Designing a nanobody against Ena/VASP-like protein

The target, Ena/VASP-like protein: MLTHTLFLLLSVSSEQSICQARASVMVYDDASKKWVPIKPGQQGFSRINIYHNTANNTFRVVGVKLQDQQVVINYSIVKGLKYNQATPTFHQWRDARQVYGLNFASKEEATTFSNAMLFALNVLKKWGDGSF

The starting nanobody: EVQLVESGGGLVQTGDSLRLSCAASGSLSSLVMMAWFRQAPGKQRELVARVRKSGRTNYADFAKVRFTISRDTAKQTVYLQMSSLRPEDTAVYYCAVLLPLKEYWGQGTQVTVSS

Co-folded model of the target and the binder:
């Protein structure tokens, strides 16, 4: 079984980052009606990349906590994902299980990330992914 | 920078065949895939067929039987062989190339299929 760090390195070797941005990774807790960190005790910023696997034309969001280098999110971007720029520095999307939020360190980083996300979604819409 | 030039379109009759060509200039060393799209008047542009750098191909449902995409890697050219053409195949056909952060489009070539 590959270690967490080795798994991430193997994934990066087959992929290219199309953006980097700092954000706190949040999920919406329906029970408390609050945004909470995706992992307990993570109240700091993560470095968030979007990786493009050019061999099969897929994209994923990978966030690594700046403080301890743990992976806090590894999310495959699916065709049709609805990306909501709720504020200039807080963006969100949802799937059947959760609503995910990114609280960006700056508006510039939020814009950089959203441009890359919209590129990825546009590519998936027009060209399809490797599961075509 | 990549530039794409389509050729091979024209006016044909129902049942005819056509072969479209698309020559790419510039570097394709980081190629993700090449594709043909089409756009009929008043309709959205739609994928017809694609080919990955590896050579793997995929087709839209309407194209699976009648159309074939292929590449000549040495000439940096992608082809679309269209057979048994029908009036509903009338459209502008576009060649496209996807690189990691950029997509490039040709100007298109008109295919018109008359009864």

The site spans a target helix carrying F119, V123, K126 and W127, the tail that follows it out to F132, and strand and loop residues including Q16, I18, H52, T54 and N57. The starting nanobody meets it with all three binding loops (CDR1, CDR2 and CDR3) and the framework residues F37 and L47. Numbering runs sequentially along each chain rather than by an antibody scheme. Every structure and binding effect here is a computer prediction, not a measurement. Each design makes its swaps in the running best, initially the starting nanobody, and is compared with it.

1. Q: What happens with A35L in CDR1 and R56F in CDR2? A: The pair brings a large predicted loss and is not kept. Binder A35 packs against target W127, while binder R56 only grazes target G130. The variant has no reliable pose. Leucine may crowd a space that suits alanine's methyl group, though the phenylalanine could also be responsible.

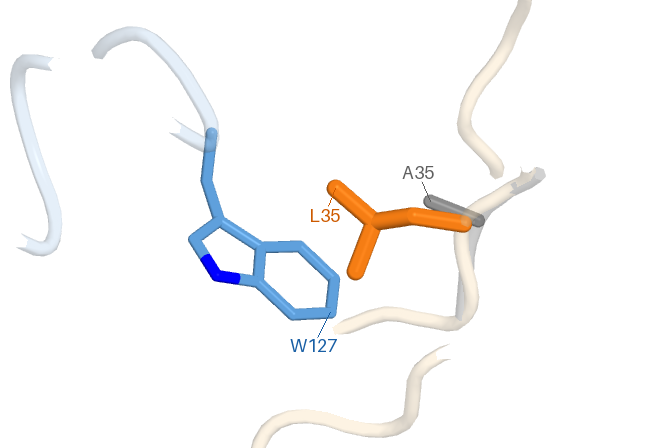
A35L beside target W127, overlaid on the earlier pose, with the old side chain gray, the new one orange and target residues blue. The close-ups each come from a single predicted structure, whose polar contacts are dashed; some don't hold up in repeat predictions, and the text doesn't count them.

2. Q: How does the nanobody fare with R56K in CDR2 and E103L in CDR3? A: It is far less likely to bind, by the model, so both are dropped. Binder E103 forms a salt bridge with target K126 and hydrogen bonds with target N122 and W127. Leucine's side chain can do neither, and no dependable pose emerges. That seems a likelier cause than the conservative swap at peripheral position 56.

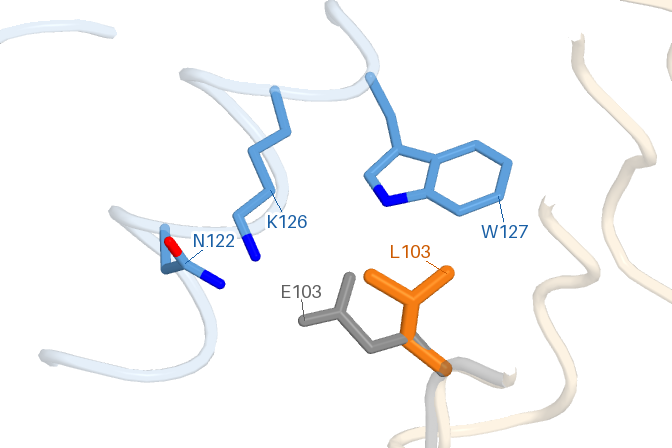
E103L overlaid on the earlier pose, with target N122, K126 and W127.

3. Q: What does V97F in CDR3 do alone? A: It is predicted to boost binding greatly, and this becomes the running best. Valine and phenylalanine both merely brush target W127, and binder R50 loses a hydrogen bond to the backbone of target D129. The contacts do not explain the gain; the ring might instead help support the loop's shape.

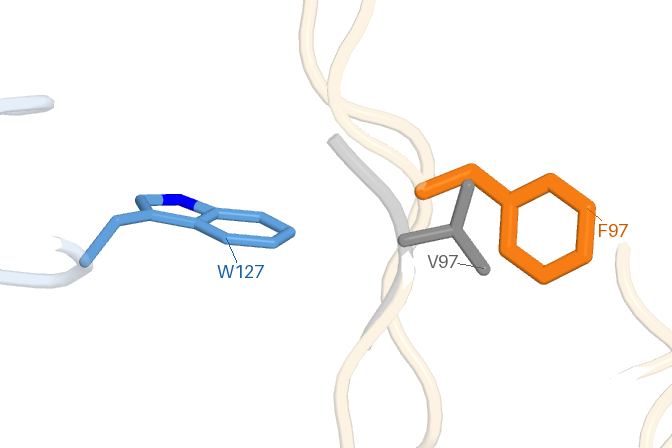
V97F with target W127.

4. Q: What comes of R50Q in CDR2 with P100Y in CDR3? A: They are predicted to destabilize the complex severely and are discarded. Binder R50 hydrogen-bonds to the backbone of target W127 and rests on target F132. Binder P100 packs against target Q16 and T54, and its backbone hydrogen-bonds to target H52. The variant cannot be placed with confidence, perhaps because glutamine lacks arginine's reach or tyrosine lacks proline's rigidity.

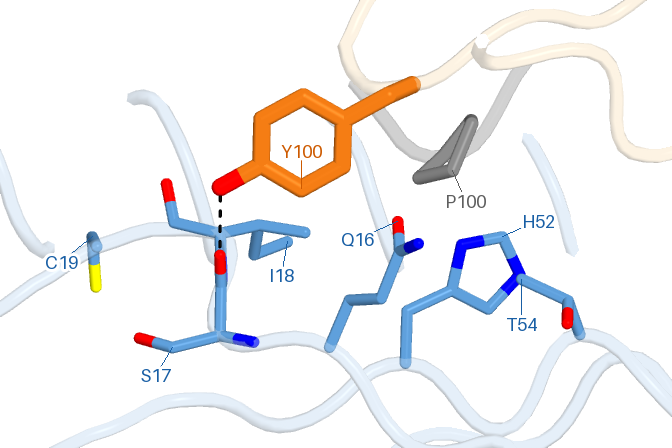
P100Y with target residues including Q16, I18, H52 and T54.

5. Q: And the neighboring CDR3 swaps F97L and L98N? A: These are predicted to be very harmful, and neither stays. Binder F97 has little target contact, but L98 lies against target V123 and W127. No trustworthy pose is found. Polar asparagine is plausibly a poor partner for that greasy patch, although its effect cannot be separated from losing the ring at 97.

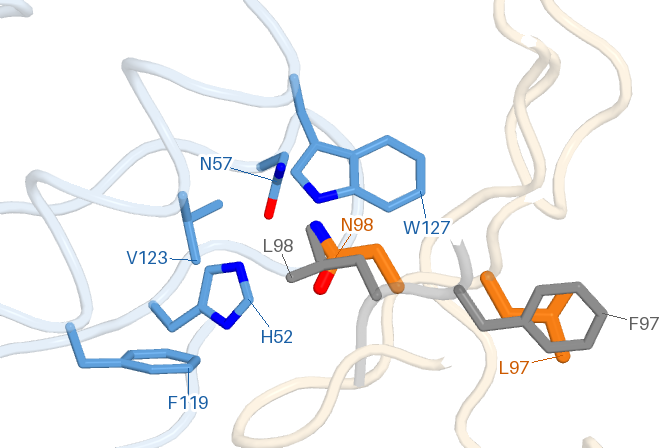
L98N and F97L with target residues including F119, V123 and W127.

6. Q: What about V32I in CDR1 with K102R in CDR3? A: The result is a large predicted loss, leaving the running best unchanged. Binder V32 packs against target T54 and N57, whereas isoleucine meets target H52 and T54. Either residue at 102 only skims target F119. Binder R50 regains its backbone bond with target D129 and binder L101 reaches target F119, but binder P100 loses its hydrogen bond to target H52. The extra bulk may shift the fit, though these mixed changes hardly explain so large a drop.

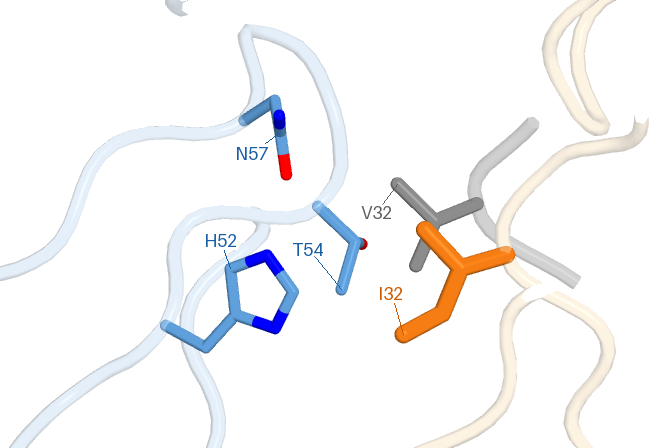
V32I with target H52, T54 and N57.

7. Q: How do V32H and A35Y, both in CDR1, turn out? A: They are predicted to diminish binding sharply and are set aside. The binder's small V32 sits against target T54 and N57, and its A35 against target W127. With rings at both positions, the pose becomes uncertain. Crowding is a reasonable inference, consistent with the earlier designs that enlarge either residue, though each includes a second swap.

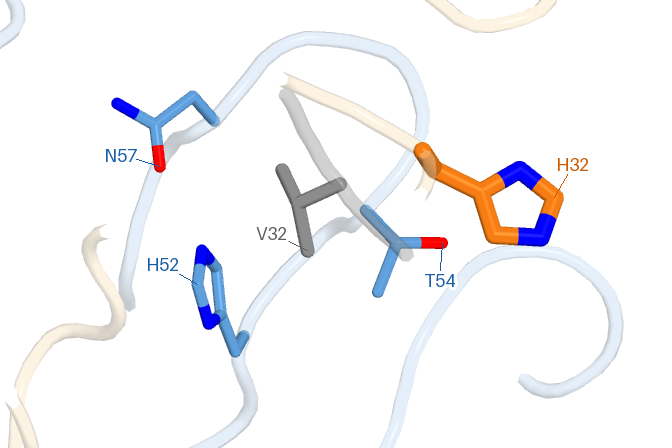
V32H overlaid on the earlier pose, with target H52, T54 and N57.

8. Q: What follows from F97P and L101V in CDR3? A: A heavy predicted loss follows, so neither is retained. Binder F97 scarcely meets target W127, while binder L101 packs against target I18. There is no reliable new pose to inspect. Proline removes a backbone hydrogen-bond donor and could distort the base of the loop, and the shorter valine may fall short of target I18.

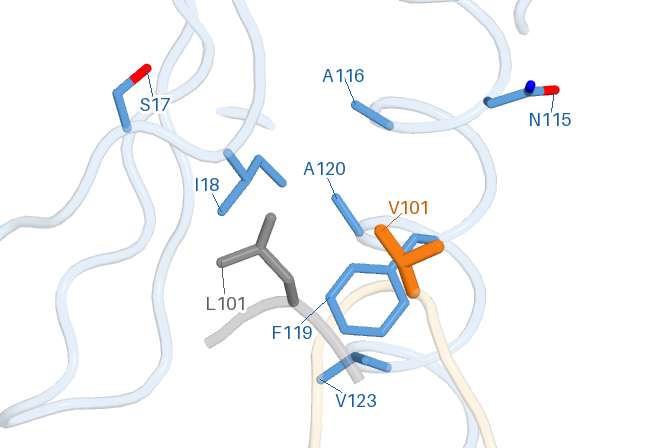
L101V overlaid on the earlier pose, with target residues including I18, A116 and F119.

9. Q: What is the effect of M33L in CDR1 plus K102L in CDR3? A: The model makes this design much less likely to bind, and it is dropped. Binder M33 lies against target N57 and W127, while binder K102 is at the fringe of target F119. The variant finds no convincing pose. Branched leucine may not fit where flexible methionine does, or removing the lysine's charge may matter.

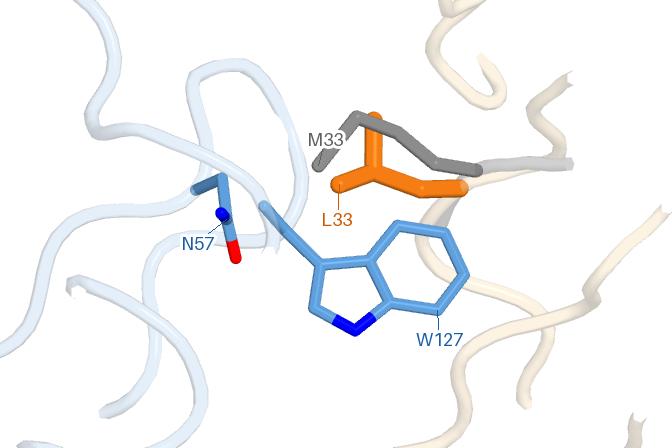
M33L with target N57 and W127.

10. Q: What does E103Q in CDR3 do by itself? A: It is predicted to destabilize the complex greatly, so E103 stays. The binder's glutamate pairs with target K126 and hydrogen-bonds to target W127. Glutamine has nearly the same shape and can still form hydrogen bonds, yet no dependable pose remains. This single swap points to the negative charge as important, which also fits the result with E103L.

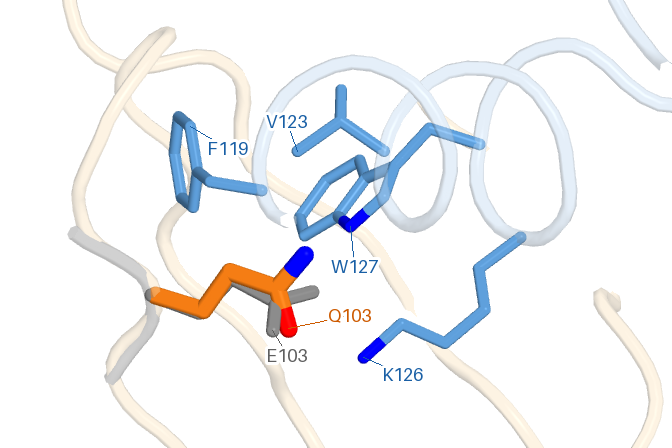
E103Q overlaid on the earlier pose, with target F119, V123, K126 and W127.

11. Q: How do L99Y and P100S in CDR3 perform? A: Together they are predicted to be highly harmful and are not kept. Binder L99 lightly touches target H52 and F119, while binder P100 packs against target Q16 and T54 and bonds through its backbone to target H52. The variant's placement is unresolved. Serine may loosen a turn that proline holds in shape, but the tyrosine could contribute too.

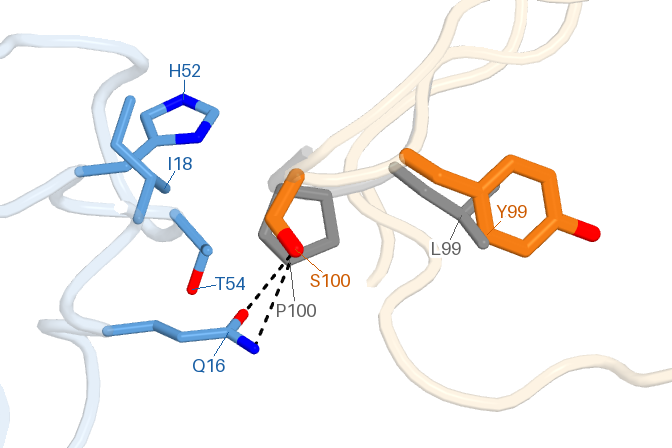
P100S and L99Y with target Q16, I18, H52 and T54.

12. Q: What results from L99F and L101R in CDR3? A: They give a predicted gain, and both enter the running best. Binder F99 stays as marginal to target H52 and F119 as leucine is. Binder R101 keeps the packing against target I18 and adds a hydrogen bond to its backbone. Arginine's long hydrocarbon stem and polar tip suit both jobs, which may explain the gain, though neither swap is tested alone.

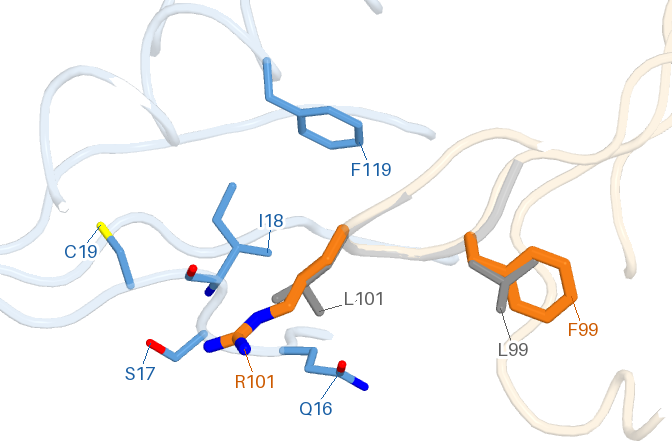
L101R and L99F with target residues including Q16, I18 and F119.

13. Q: What if F97V now restores the original CDR3 valine? A: It is predicted to be harmless, with about the same result, and the running best keeps F97. Both side chains make only glancing contact with target W127. The ring's earlier advantage seems to depend on its surroundings, fading once the binder has F99 and R101.

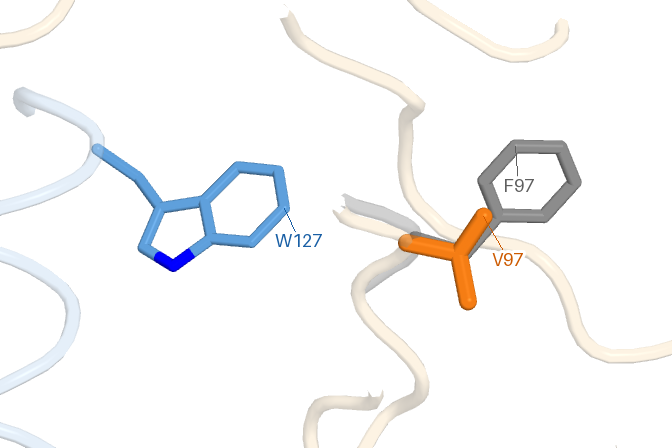
F97V with target W127.

14. Q: How does N58V in CDR2 fare? A: This swap is predicted to diminish binding and is left out. Binder N58 packs against target F132, but valine makes no lasting target contact, and binder R50 loses its packing on F132 as well. Asparagine may help hold the target's tail against the arginine, something a more hydrophobic residue does not guarantee.

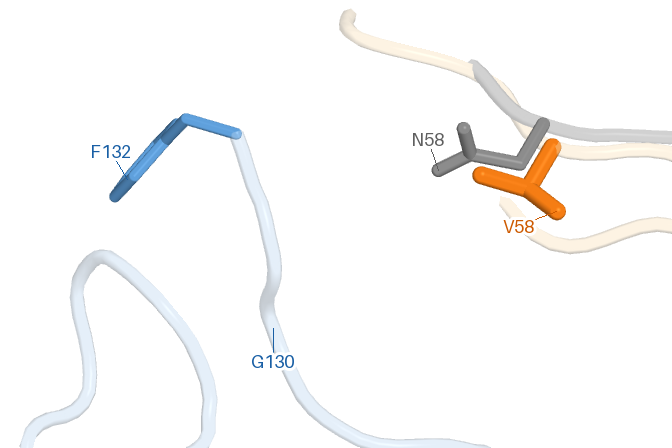
N58V with target G130 and F132.

15. Q: What happens with R50F in CDR2 and L98Y in CDR3? A: The predicted loss is large, and both are rejected. Binder R50 hydrogen-bonds to the backbone of target W127 and G128 and packs against F132, while binder L98 covers target V123 and W127. No credible pose results. Phenylalanine cannot donate those hydrogen bonds, and tyrosine may be too bulky or polar for the leucine's place.

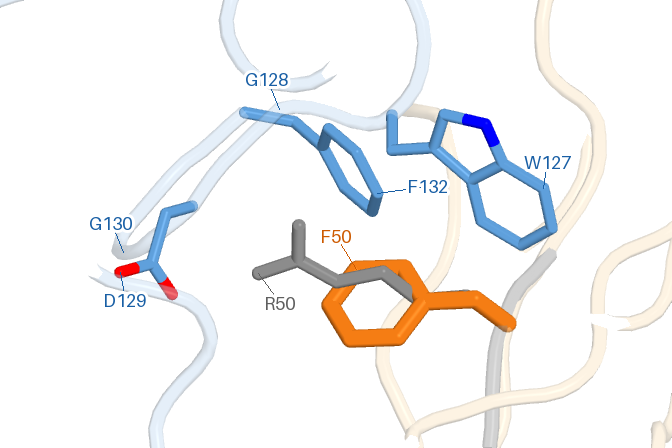
R50F overlaid on the earlier pose, with target W127, G128, D129, G130 and F132.

16. Q: What about R52K in CDR2 with R101E in CDR3? A: The pair is predicted to destabilize the complex severely and goes no further. Binder R52 hydrogen-bonds to the backbone of target A55, and binder R101 to that of target I18, against which it also packs. The variant has no settled pose. Lysine can still donate hydrogen bonds, whereas charged glutamate cannot and has a shorter hydrocarbon stem, making R101E the likelier cause.

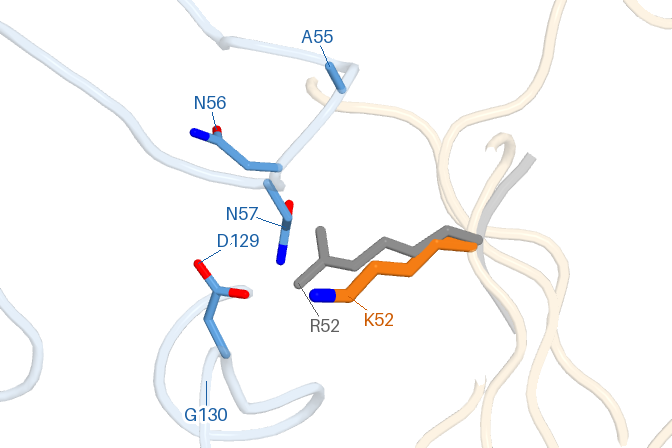
R52K overlaid on the earlier pose, with target residues including A55, N56 and N57.

17. Q: How does R52S in CDR2 combine with P100Y in CDR3? A: This design is less likely to bind, by the model, and is not adopted. Binder S52 packs against target A55 without the arginine's hydrogen bond. Binder Y100 trades proline's contacts with target Q16, T54 and H52 for packing and a hydrogen bond to the backbone at target I18. Binder L47, R50 and L98 gain contacts with target W127, N56 and F119, respectively. These additions apparently do not repay what is lost.

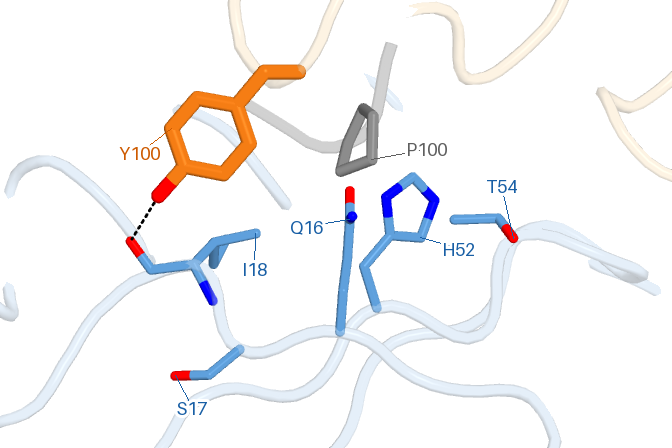
P100Y with target Q16, S17, I18, H52 and T54.

18. Q: What do R52Q in CDR2 and R101Y in CDR3 bring? A: They are predicted to be helpful, and both join the running best. Binder Q52 gives up the hydrogen bond to target A55, leaving only slight contact. Binder Y101 packs against target I18, A116 and F119, and hydrogen-bonds to the backbone of A116 instead of I18. A ring bridging strand and helix, anchored by its hydroxyl, plausibly drives the gain, although the swaps are not separated.

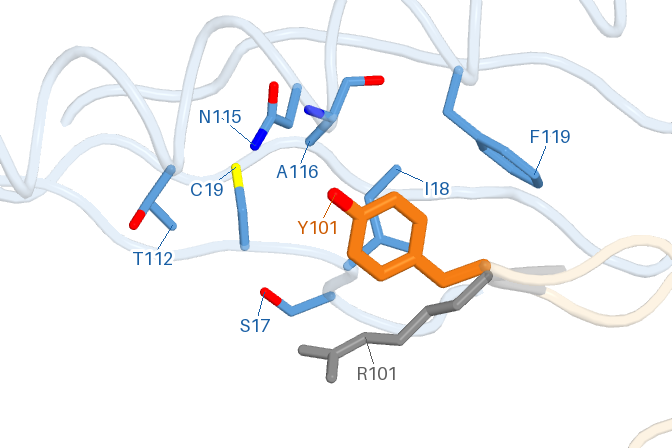
R101Y with target residues including I18, A116 and F119.

The best design overall carries R52Q, V97F, L99F and L101Y. It shows a large predicted gain over the start, with a confidently modelled interface.

Its sequence: EVQLVESGGGLVQTGDSLRLSCAASGSLSSLVMMAWFRQAPGKQRELVARVQKSGRTNYADFAKVRFTISRDTAKQTVYLQMSSLRPEDTAVYYCAFLFPYKEYWGQGTQVTVSS

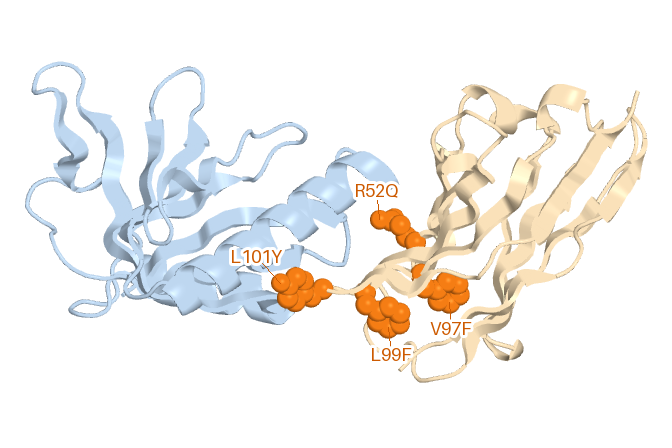
The whole final complex, with the target pale blue, the binder pale orange and side chains that differ from the start as orange spheres.

What does this target want from a binder? The predictions favor a close, largely hydrophobic enclosure of target W127, built from binder M33, A35, F37, L47, A96 and L98. Beside it they favor a negative charge at binder 103 facing target K126, where even glutamine is a poor substitute. They also favor arginine at binder 50, bonding to the backbone of target W127 and packing against F132. Asparagine is preferred to valine at binder 58, although it has no steady contact in the final complex.

Across the site, the predictions favor a compact valine at binder 32, proline at 100 near target Q16 and H52, and a long or aromatic side chain at 101 that both packs and donates a hydrogen bond. Tyrosine does this while spanning target I18, A116 and F119. Binder 52 need not keep its arginine, and the phenylalanines at 97 and 99 make little direct contact.

The predictions disfavor removing the charge at binder 103 and, less certainly because those swaps come in pairs, enlarging 32 or 35, replacing M33, R50, L98 or P100, and putting a short or acidic residue at 101.